The target is the DUF7710 domain-containing protein from Chitinophaga.

Target sequence: MNTIESVWVFHGIDARFAGGVFTDVSLAEAWILKHRLTGVLTQYPINAGCYDWAIEEELFAPTKNEHYTSTFVGKFTTAAQEHIHFEEGIRC
Starting binder, a minibinder of 89 residues: GPNLNLSSLTTHLYMIFREPEDAASMRAALNAPGETAESVKRFLKEGFEKRAFVLTDEIAETYARLFVEDRAEVRAEFERYLAEYAAAQ

In silico complex, binder last:
């Protein structure tokens, strides 16, 4: 099976850390609406790091020494993950 | 696939370029209307990768096209985000 199960993770517009994790996107949207949140709700793979996931999905290929460093791997994200933008609780 | 619209672009631009040094670079790009979509694409990929946020070629191309085609709106939204969210910090 090439598909990885996923969750939805919310990051507020200026947040350094995630504010919520949801298995059901509808529950996430209701919570975002309730608090009129601004930010990004992003789908993340379960039991796989985003770096490894992106390489497996052929969305990223390391080409520089920097790309193999622990710092880069730990910070890695990509716009290719499913994501939904919200402003003041409303999907954009 | 991800929803790649103007709102996606402007939110990501703010998130990646909100620090003063990066905002200065973004303003320079927004105020240089002679740039091509290809040069904008390179600029965006470099800026995002600085934060380890990788744009695939297709997404970078889409974002660059939106940037060039809707430059005035992108500028307005970027400045609005800075005024509303960064200034509150």
């Amino acid at each position: 099976m090439n598909t990885i199960e996923s969750v939805w993770v919310f990051h507020g517009i200026d947040a350094r850390f995630a504010g919520g994790v949801f298995t059901d996107v509808s529950l996430a949207e209701a919570w975002i609406l309730k608090h009129r949140l601004t930010g990004v709700l992003t789908q993340y793979p379960i039991n796989a790091g985003c770096y490894d996931w992106a390489i497996e999905e052929e969305l990223f290929a390391p080409t520089k020494n920097e790309h193999y460093t622990s710092t880069f791997v730990g910070k890695f994200t990509t716009a290719a993950q499913e994501h939904i933008h919200f402003e003041e609780g409303i999907r954009c | 696939g991800p929803n790649l619209n103007l709102s996606s672009l402007t939110t990501h631009l703010y998130m990646i370029f909100r620090e003063p040094e990066d905002a200065a670079s973004m303003r320079a790009a927004l105020n240089a209307p002679g740039e091509t979509a290809e040069s904008v694409k390179r600029f965006l990929k470099e800026g995002f990768e600085k934060r380890a946020f990788v744009l695939t070629d297709e997404i970078a191309e889409t974002y660059a096209r939106l940037f060039v085609e809707d430059r005035a709106e992108v500028r307005a939204e970027f400045e609005r985000y800075l005024a509303e969210y960064a200034a509150a910090q």

Every structure and every ranking described here was computed; none of it was measured in an assay.

The first mutant carried H to N at position 12, in the binder's first helix. H12 packed against two histidines of the target, H83 and H85. The mutant ranked far worse, and the starting design remained the current lead. No reliable placement was predicted for N12, so its contacts can't be described. Asparagine is smaller and has no aromatic ring, which probably made it a poor replacement beside those histidines.

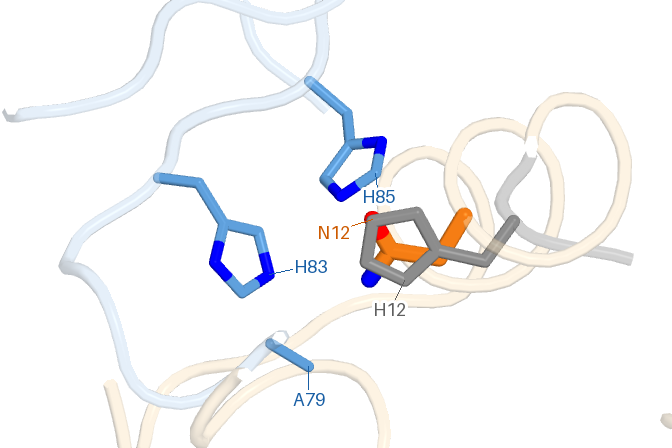
H12N laid onto the earlier design's pose, with the old side chain in gray, the new one in orange and target residues A79, H83 and H85 in blue. Only one of the repeated predictions is pictured each time, with dashes for its possible hydrogen bonds; the text follows the consensus of the predictions, so the two can differ.

Next came Y to V at position 14, also in helix 1. Y14 packed on the target's I13 and D14 and hydrogen-bonded to D14. With valine there, the design ranked worse and was not kept. The model gave no dependable position for V14. Valine can't form a side-chain hydrogen bond, so the loss of that polar contact is a likely part of the reason.

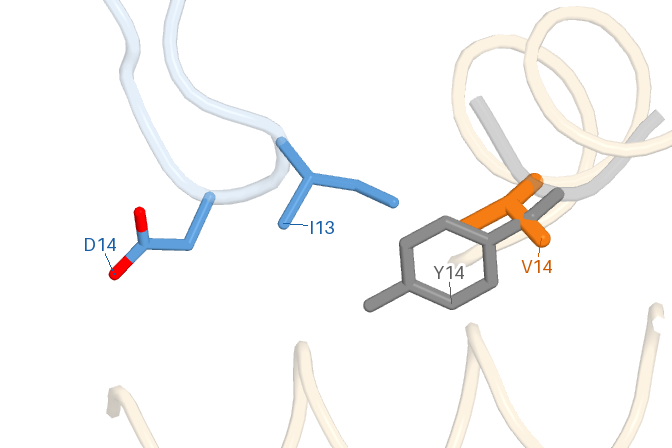
Y14V beside target residues I13 and D14.

The third mutant had P to S at position 2, in the loop that leads into helix 1, where P2 packed on the target's A80 and H83. It ranked about the same as the current lead, which stayed in place. S2 formed predicted hydrogen bonds to the backbone of Q81 and H83 and to the H83 side chain. Elsewhere, the backbone hydrogen bonds from G1 to E82 and from V54 to A79 disappeared, as did S7's packing on C92. The gains and losses may simply have offset each other.

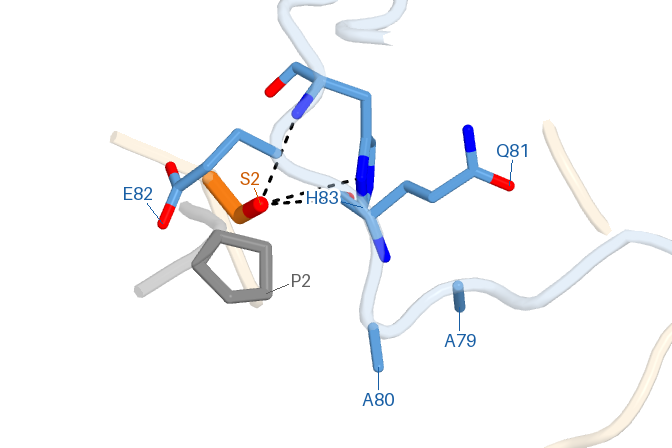
P2S near target residues A79, A80, Q81, E82 and H83.

Two substitutions then arrived together: M to F at position 15 in helix 1, and E to R at position 84 in helix 5. M15 packed on the target's V40, while E84 sat close to the target's E87, negative charge near negative charge. This pair ranked better and became the current lead. F15 made only light contact with I13, but R84 formed a salt bridge with the target's E88, and the binder's Y85 gained a hydrogen bond to E87. Replacing a repelled charge with an attracted one plausibly helped, though the two changes weren't tested apart.

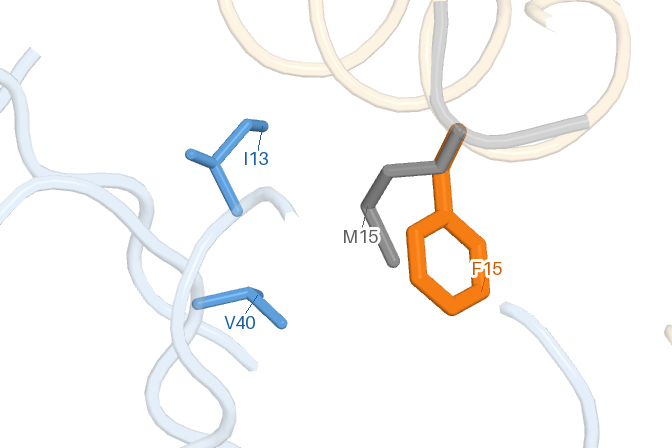
M15F near target residues I13 and V40.

On that new lead, S to R at position 8 in helix 1 was combined with Y to D at position 85 in helix 5. S8 only brushed H83 and H85; Y85 packed on I13 and T38 and hydrogen-bonded to T38 and E87. The mutant ranked far worse and was dropped. Neither new residue had a trustworthy predicted position. Aspartate brings a negative charge to a spot near the target's E87, which may have counted against it, but the contribution of S8R is unknown.

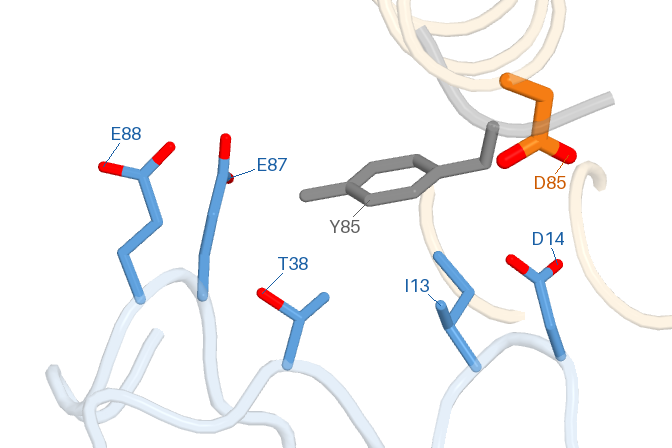
Y85D near target residues I13, D14, T38, E87 and E88.

R to K at position 80, in helix 5, was a gentler change. R80 formed a salt bridge with the target's E87, and lysine carries the same positive charge. Even so, the mutant ranked worse, and the current lead was unchanged. K80 kept the salt bridge and R84 gained one to E87, while Y85 lost its hydrogen bond to that residue. Charge was preserved, so charge alone doesn't explain the drop; arginine's larger polar group may matter here.

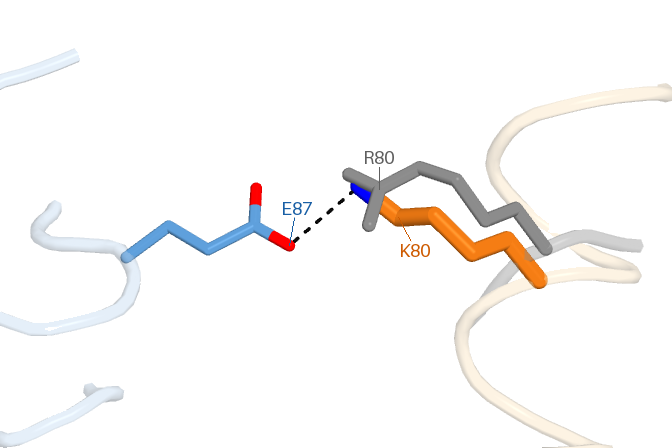
R80K beside target residue E87.

The next mutant paired K to R at position 50, in helix 3, with F to W at position 53, in the loop after it. K50 lightly touched the target's K75, and F53 packed on T78 and A79. The result ranked far worse and was set aside. Neither replacement was placed with confidence. Tryptophan is bulkier than phenylalanine and may not have fitted, though K50R could also have contributed.

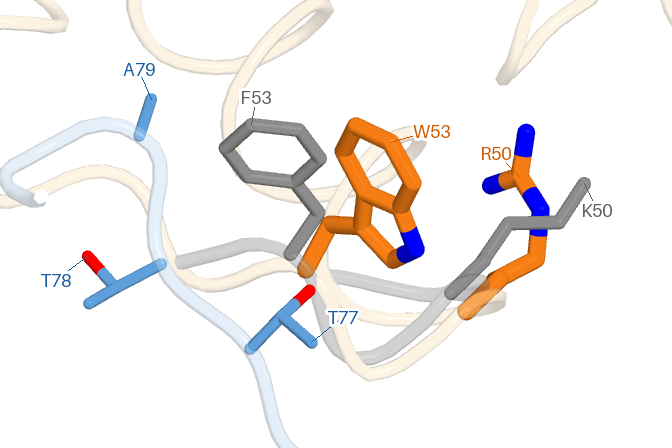
F53W and K50R, with target residues T77, T78 and A79.

Position 14 came up again, this time as Y to H, together with R to K at position 51 in helix 3. Y14 packed on I13 and hydrogen-bonded to D14; R51 made only slight contact with K75. The pair moved up the ranking and became the current lead. H14 still packed on I13 and now hydrogen-bonded to its backbone, while K51 touched K75 as lightly as before. Around them, H12 picked up packing on A79, and the binder's E19 formed a salt bridge with the target's R16. R18 exchanged its salt bridge with D14 for a hydrogen bond to the backbone of A15. R84's salt bridge with E88 and Y85's packing on I13 were lost. Histidine, unlike valine, offers both a ring and polar groups, which may be why it suited this spot.

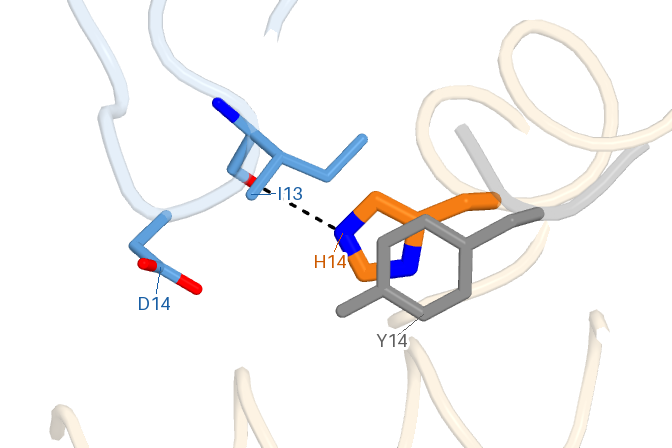
Y14H beside target residues I13 and D14.

Then F to T at position 53 was joined by L to K at position 55, both in the loop before helix 4. F53 packed on T77, T78 and A79, and L55 grazed A79. This mutant ranked far worse, leaving the current lead as it was. No firm position emerged for either new side chain. Both substitutions replaced a greasy residue with a polar one, a probable mismatch for this contact, but their effects can't be separated.

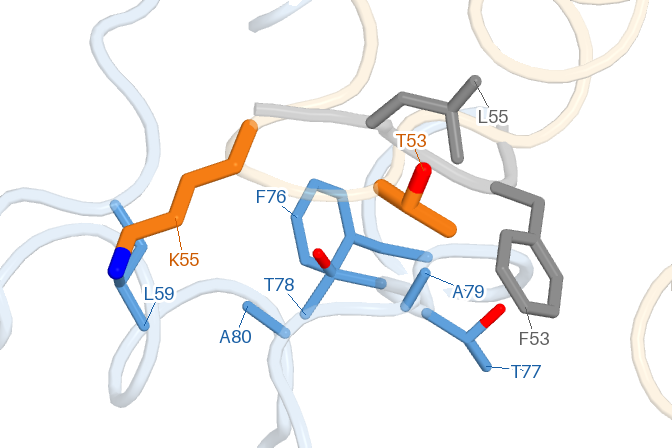
F53T and L55K laid onto the earlier design's pose, near target residues L59, F76, T77, T78, A79 and A80.

R to S at position 18, near the end of helix 1, was tested with K to M at position 51. R18 hydrogen-bonded to the backbone of I13 and A15, and K51 brushed K75. The design fell far down the ranking and was not carried forward. S18 had no lasting contact with the target, while M51 still brushed K75. E19's salt bridge with R16 vanished, along with Y85's packing on D14 and its hydrogen bond to R16. Serine is probably too short to replace arginine's contacts.

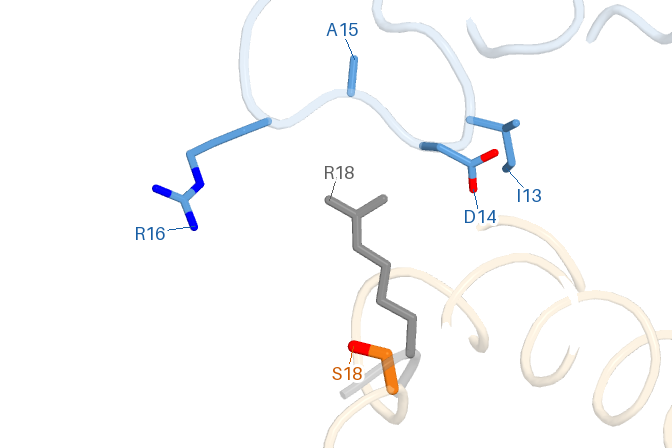
R18S near target residues I13, D14, A15 and R16.

R18 changed again, now to T, alongside R to S at position 84. R18 made the same backbone hydrogen bonds, and R84 packed on I13 and D14 and formed a salt bridge with D14. This mutant, too, ranked far worse and was discarded. T18 kept no steady contact, and S84 only skimmed D14. H14 gained a hydrogen bond to D14, but the E19 salt bridge with R16 and the Y81 hydrogen bond to E87 were gone. Losing two positive charges beside an acidic residue is a likely cause.

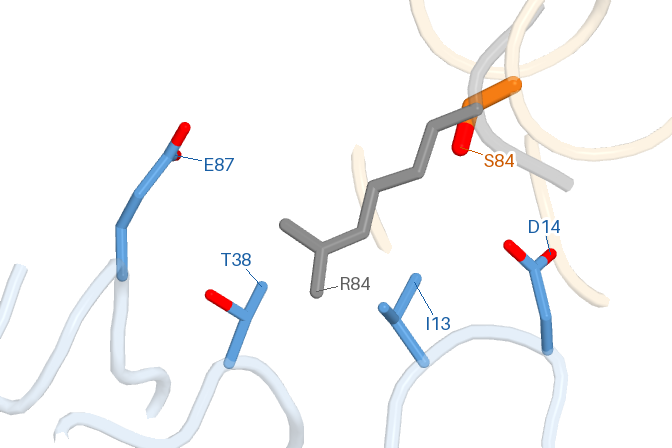
R84S near target residues I13, D14, T38 and E87.

G to R at position 1 and V to I at position 54 formed the next pair, both in loops. G1's backbone hydrogen-bonded to E82. V54 packed on F60 and F76, and its backbone hydrogen-bonded to T77, T78 and A79. The mutant ranked far worse, so the current lead stood. Neither residue was confidently placed. Isoleucine is only slightly larger than valine, though a tight pocket might not accept it; the contacts don't show which change did the harm.

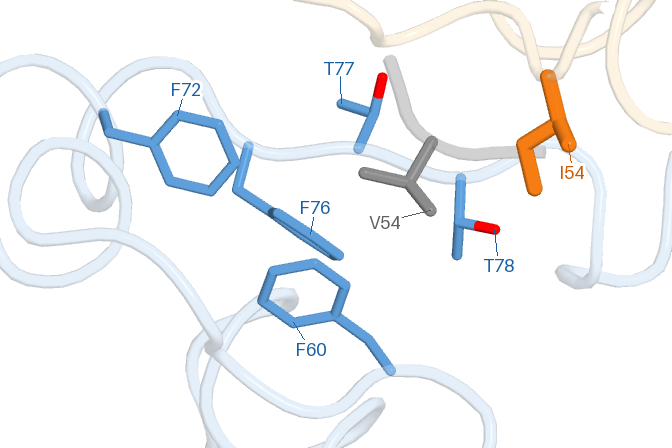
V54I laid onto the earlier design's pose, near target residues F60, F72, F76, T77 and T78.

Another mutant combined S to T at position 8 with R to V at position 18. S8 packed on and hydrogen-bonded to H85, and R18 again held the backbone of I13 and A15. It ranked worse and was left behind. T8 packed on H83 instead, while V18 had no stable contact. S7 gained a hydrogen bond to H85 and H14 one to D14, but H14's bond to the I13 backbone and E19's salt bridge with R16 were lost. Valine can't form arginine's polar contacts, which probably contributed.

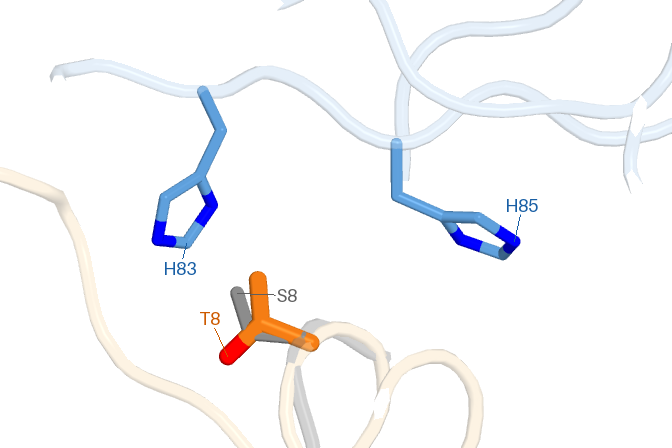
S8T beside target residues H83 and H85.

I to V at position 16, in helix 1, altered a residue with no steady contact with the target. The mutant ranked better and took over as the current lead. V16 didn't hold on to the target either, and the contacts offer no explanation. An effect within the binder itself is possible, but nothing here demonstrates one.

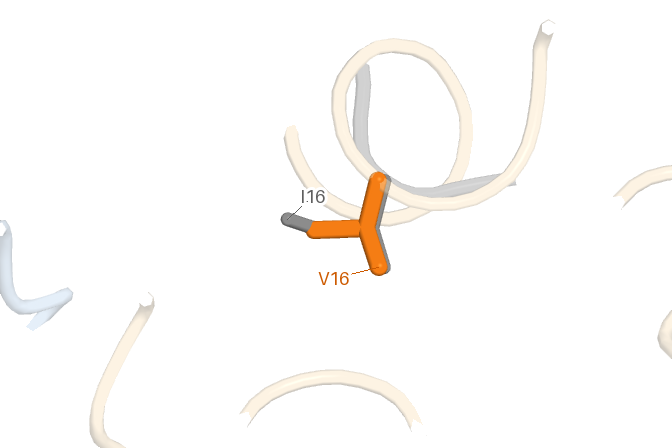
I16V in helix 1, with no target residue close enough to be drawn.

F to K at position 15 came with R to L at position 84. F15 packed on I13 and V40; R84 packed on I13, D14 and T38, with a salt bridge to D14 and a hydrogen bond to T38. The double mutant ranked far worse and was rejected. Neither new side chain had a reliable position. Lysine puts a charge where a greasy ring had been, and leucine removes the charge that paired with D14, so either could have hurt.

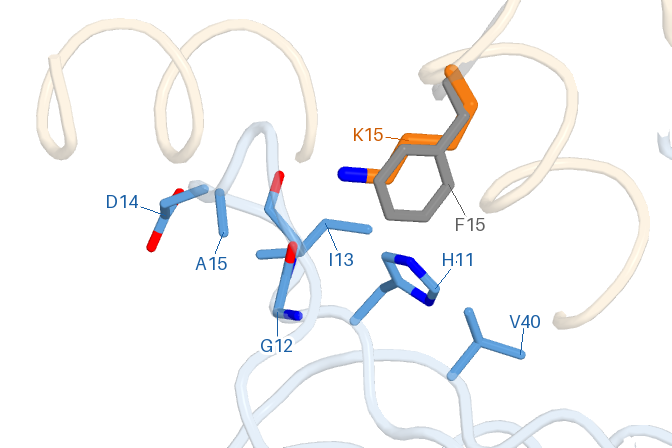
F15K laid onto the earlier design's pose, near target residues H11, G12, I13, D14, A15 and V40.

R80K returned on this newer lead, accompanied by Y to F at position 63 in helix 4. Y63 lightly touched A79 and H83, and R80 held its salt bridge with E87. The pair ranked worse, and the lead kept its place. F63 packed on A79, K80 kept the salt bridge, and Q89 gained a hydrogen bond to R16, while V54 lost a backbone hydrogen bond to A79. As before, lysine's matching charge was not enough.

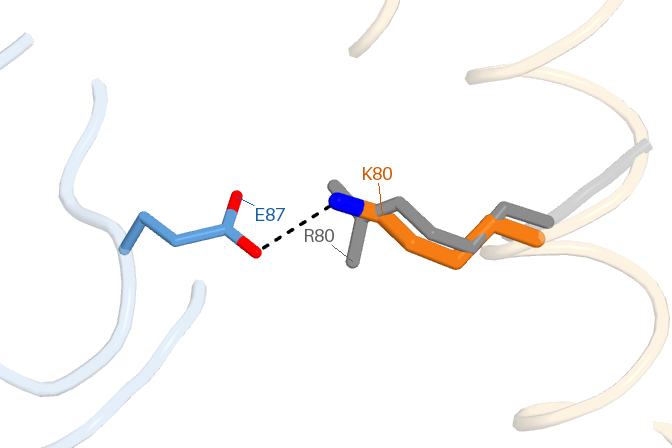
R80K beside target residue E87.

That leaves the I16V design as the overall best, ranked far better than the start. It carries Y14H, M15F, I16V, R51K and E84R.

Final binder: GPNLNLSSLTTHLHFVFREPEDAASMRAALNAPGETAESVKRFLKEGFEKKAFVLTDEIAETYARLFVEDRAEVRAEFERYLARYAAAQ

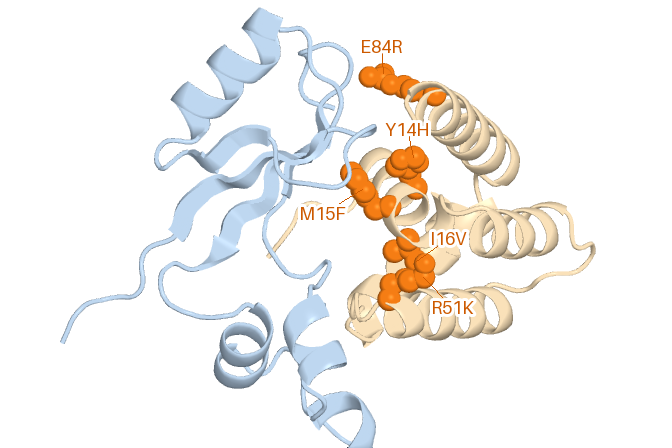
The whole final complex, with the target in pale blue, the binder in pale orange and the side chains that differ from the start shown as orange spheres.

Taken together, the predictions favor a binder that meets this target with a few distinct kinds of side chain. Around the target's I13 and D14, they favor histidine at 14, phenylalanine at 15 and arginine at 18 and 84. Serine, threonine and valine at 18 all ranked lower, though always alongside a second change. At 84, arginine's charge suits the acidic surroundings, and glutamate, serine and leucine all belonged to lower-ranked designs, again never tested alone. Arginine is also preferred at 80, where lysine ranked lower both alone and in a pair, despite keeping its salt bridge with E87.

Near H83 and H85, histidine at 12 looks valuable, while position 2 accepts proline or serine. In the loop facing T77, T78 and A79, phenylalanine at 53 and valine at 54 are the safer choices, since every mutant that changed them ranked far worse, though always with a partner change. Tyrosine at 85 carries the same caution. What to avoid follows from this: negative charge near E87, short or greasy replacements for the arginines, and polar replacements for the greasy loop residues.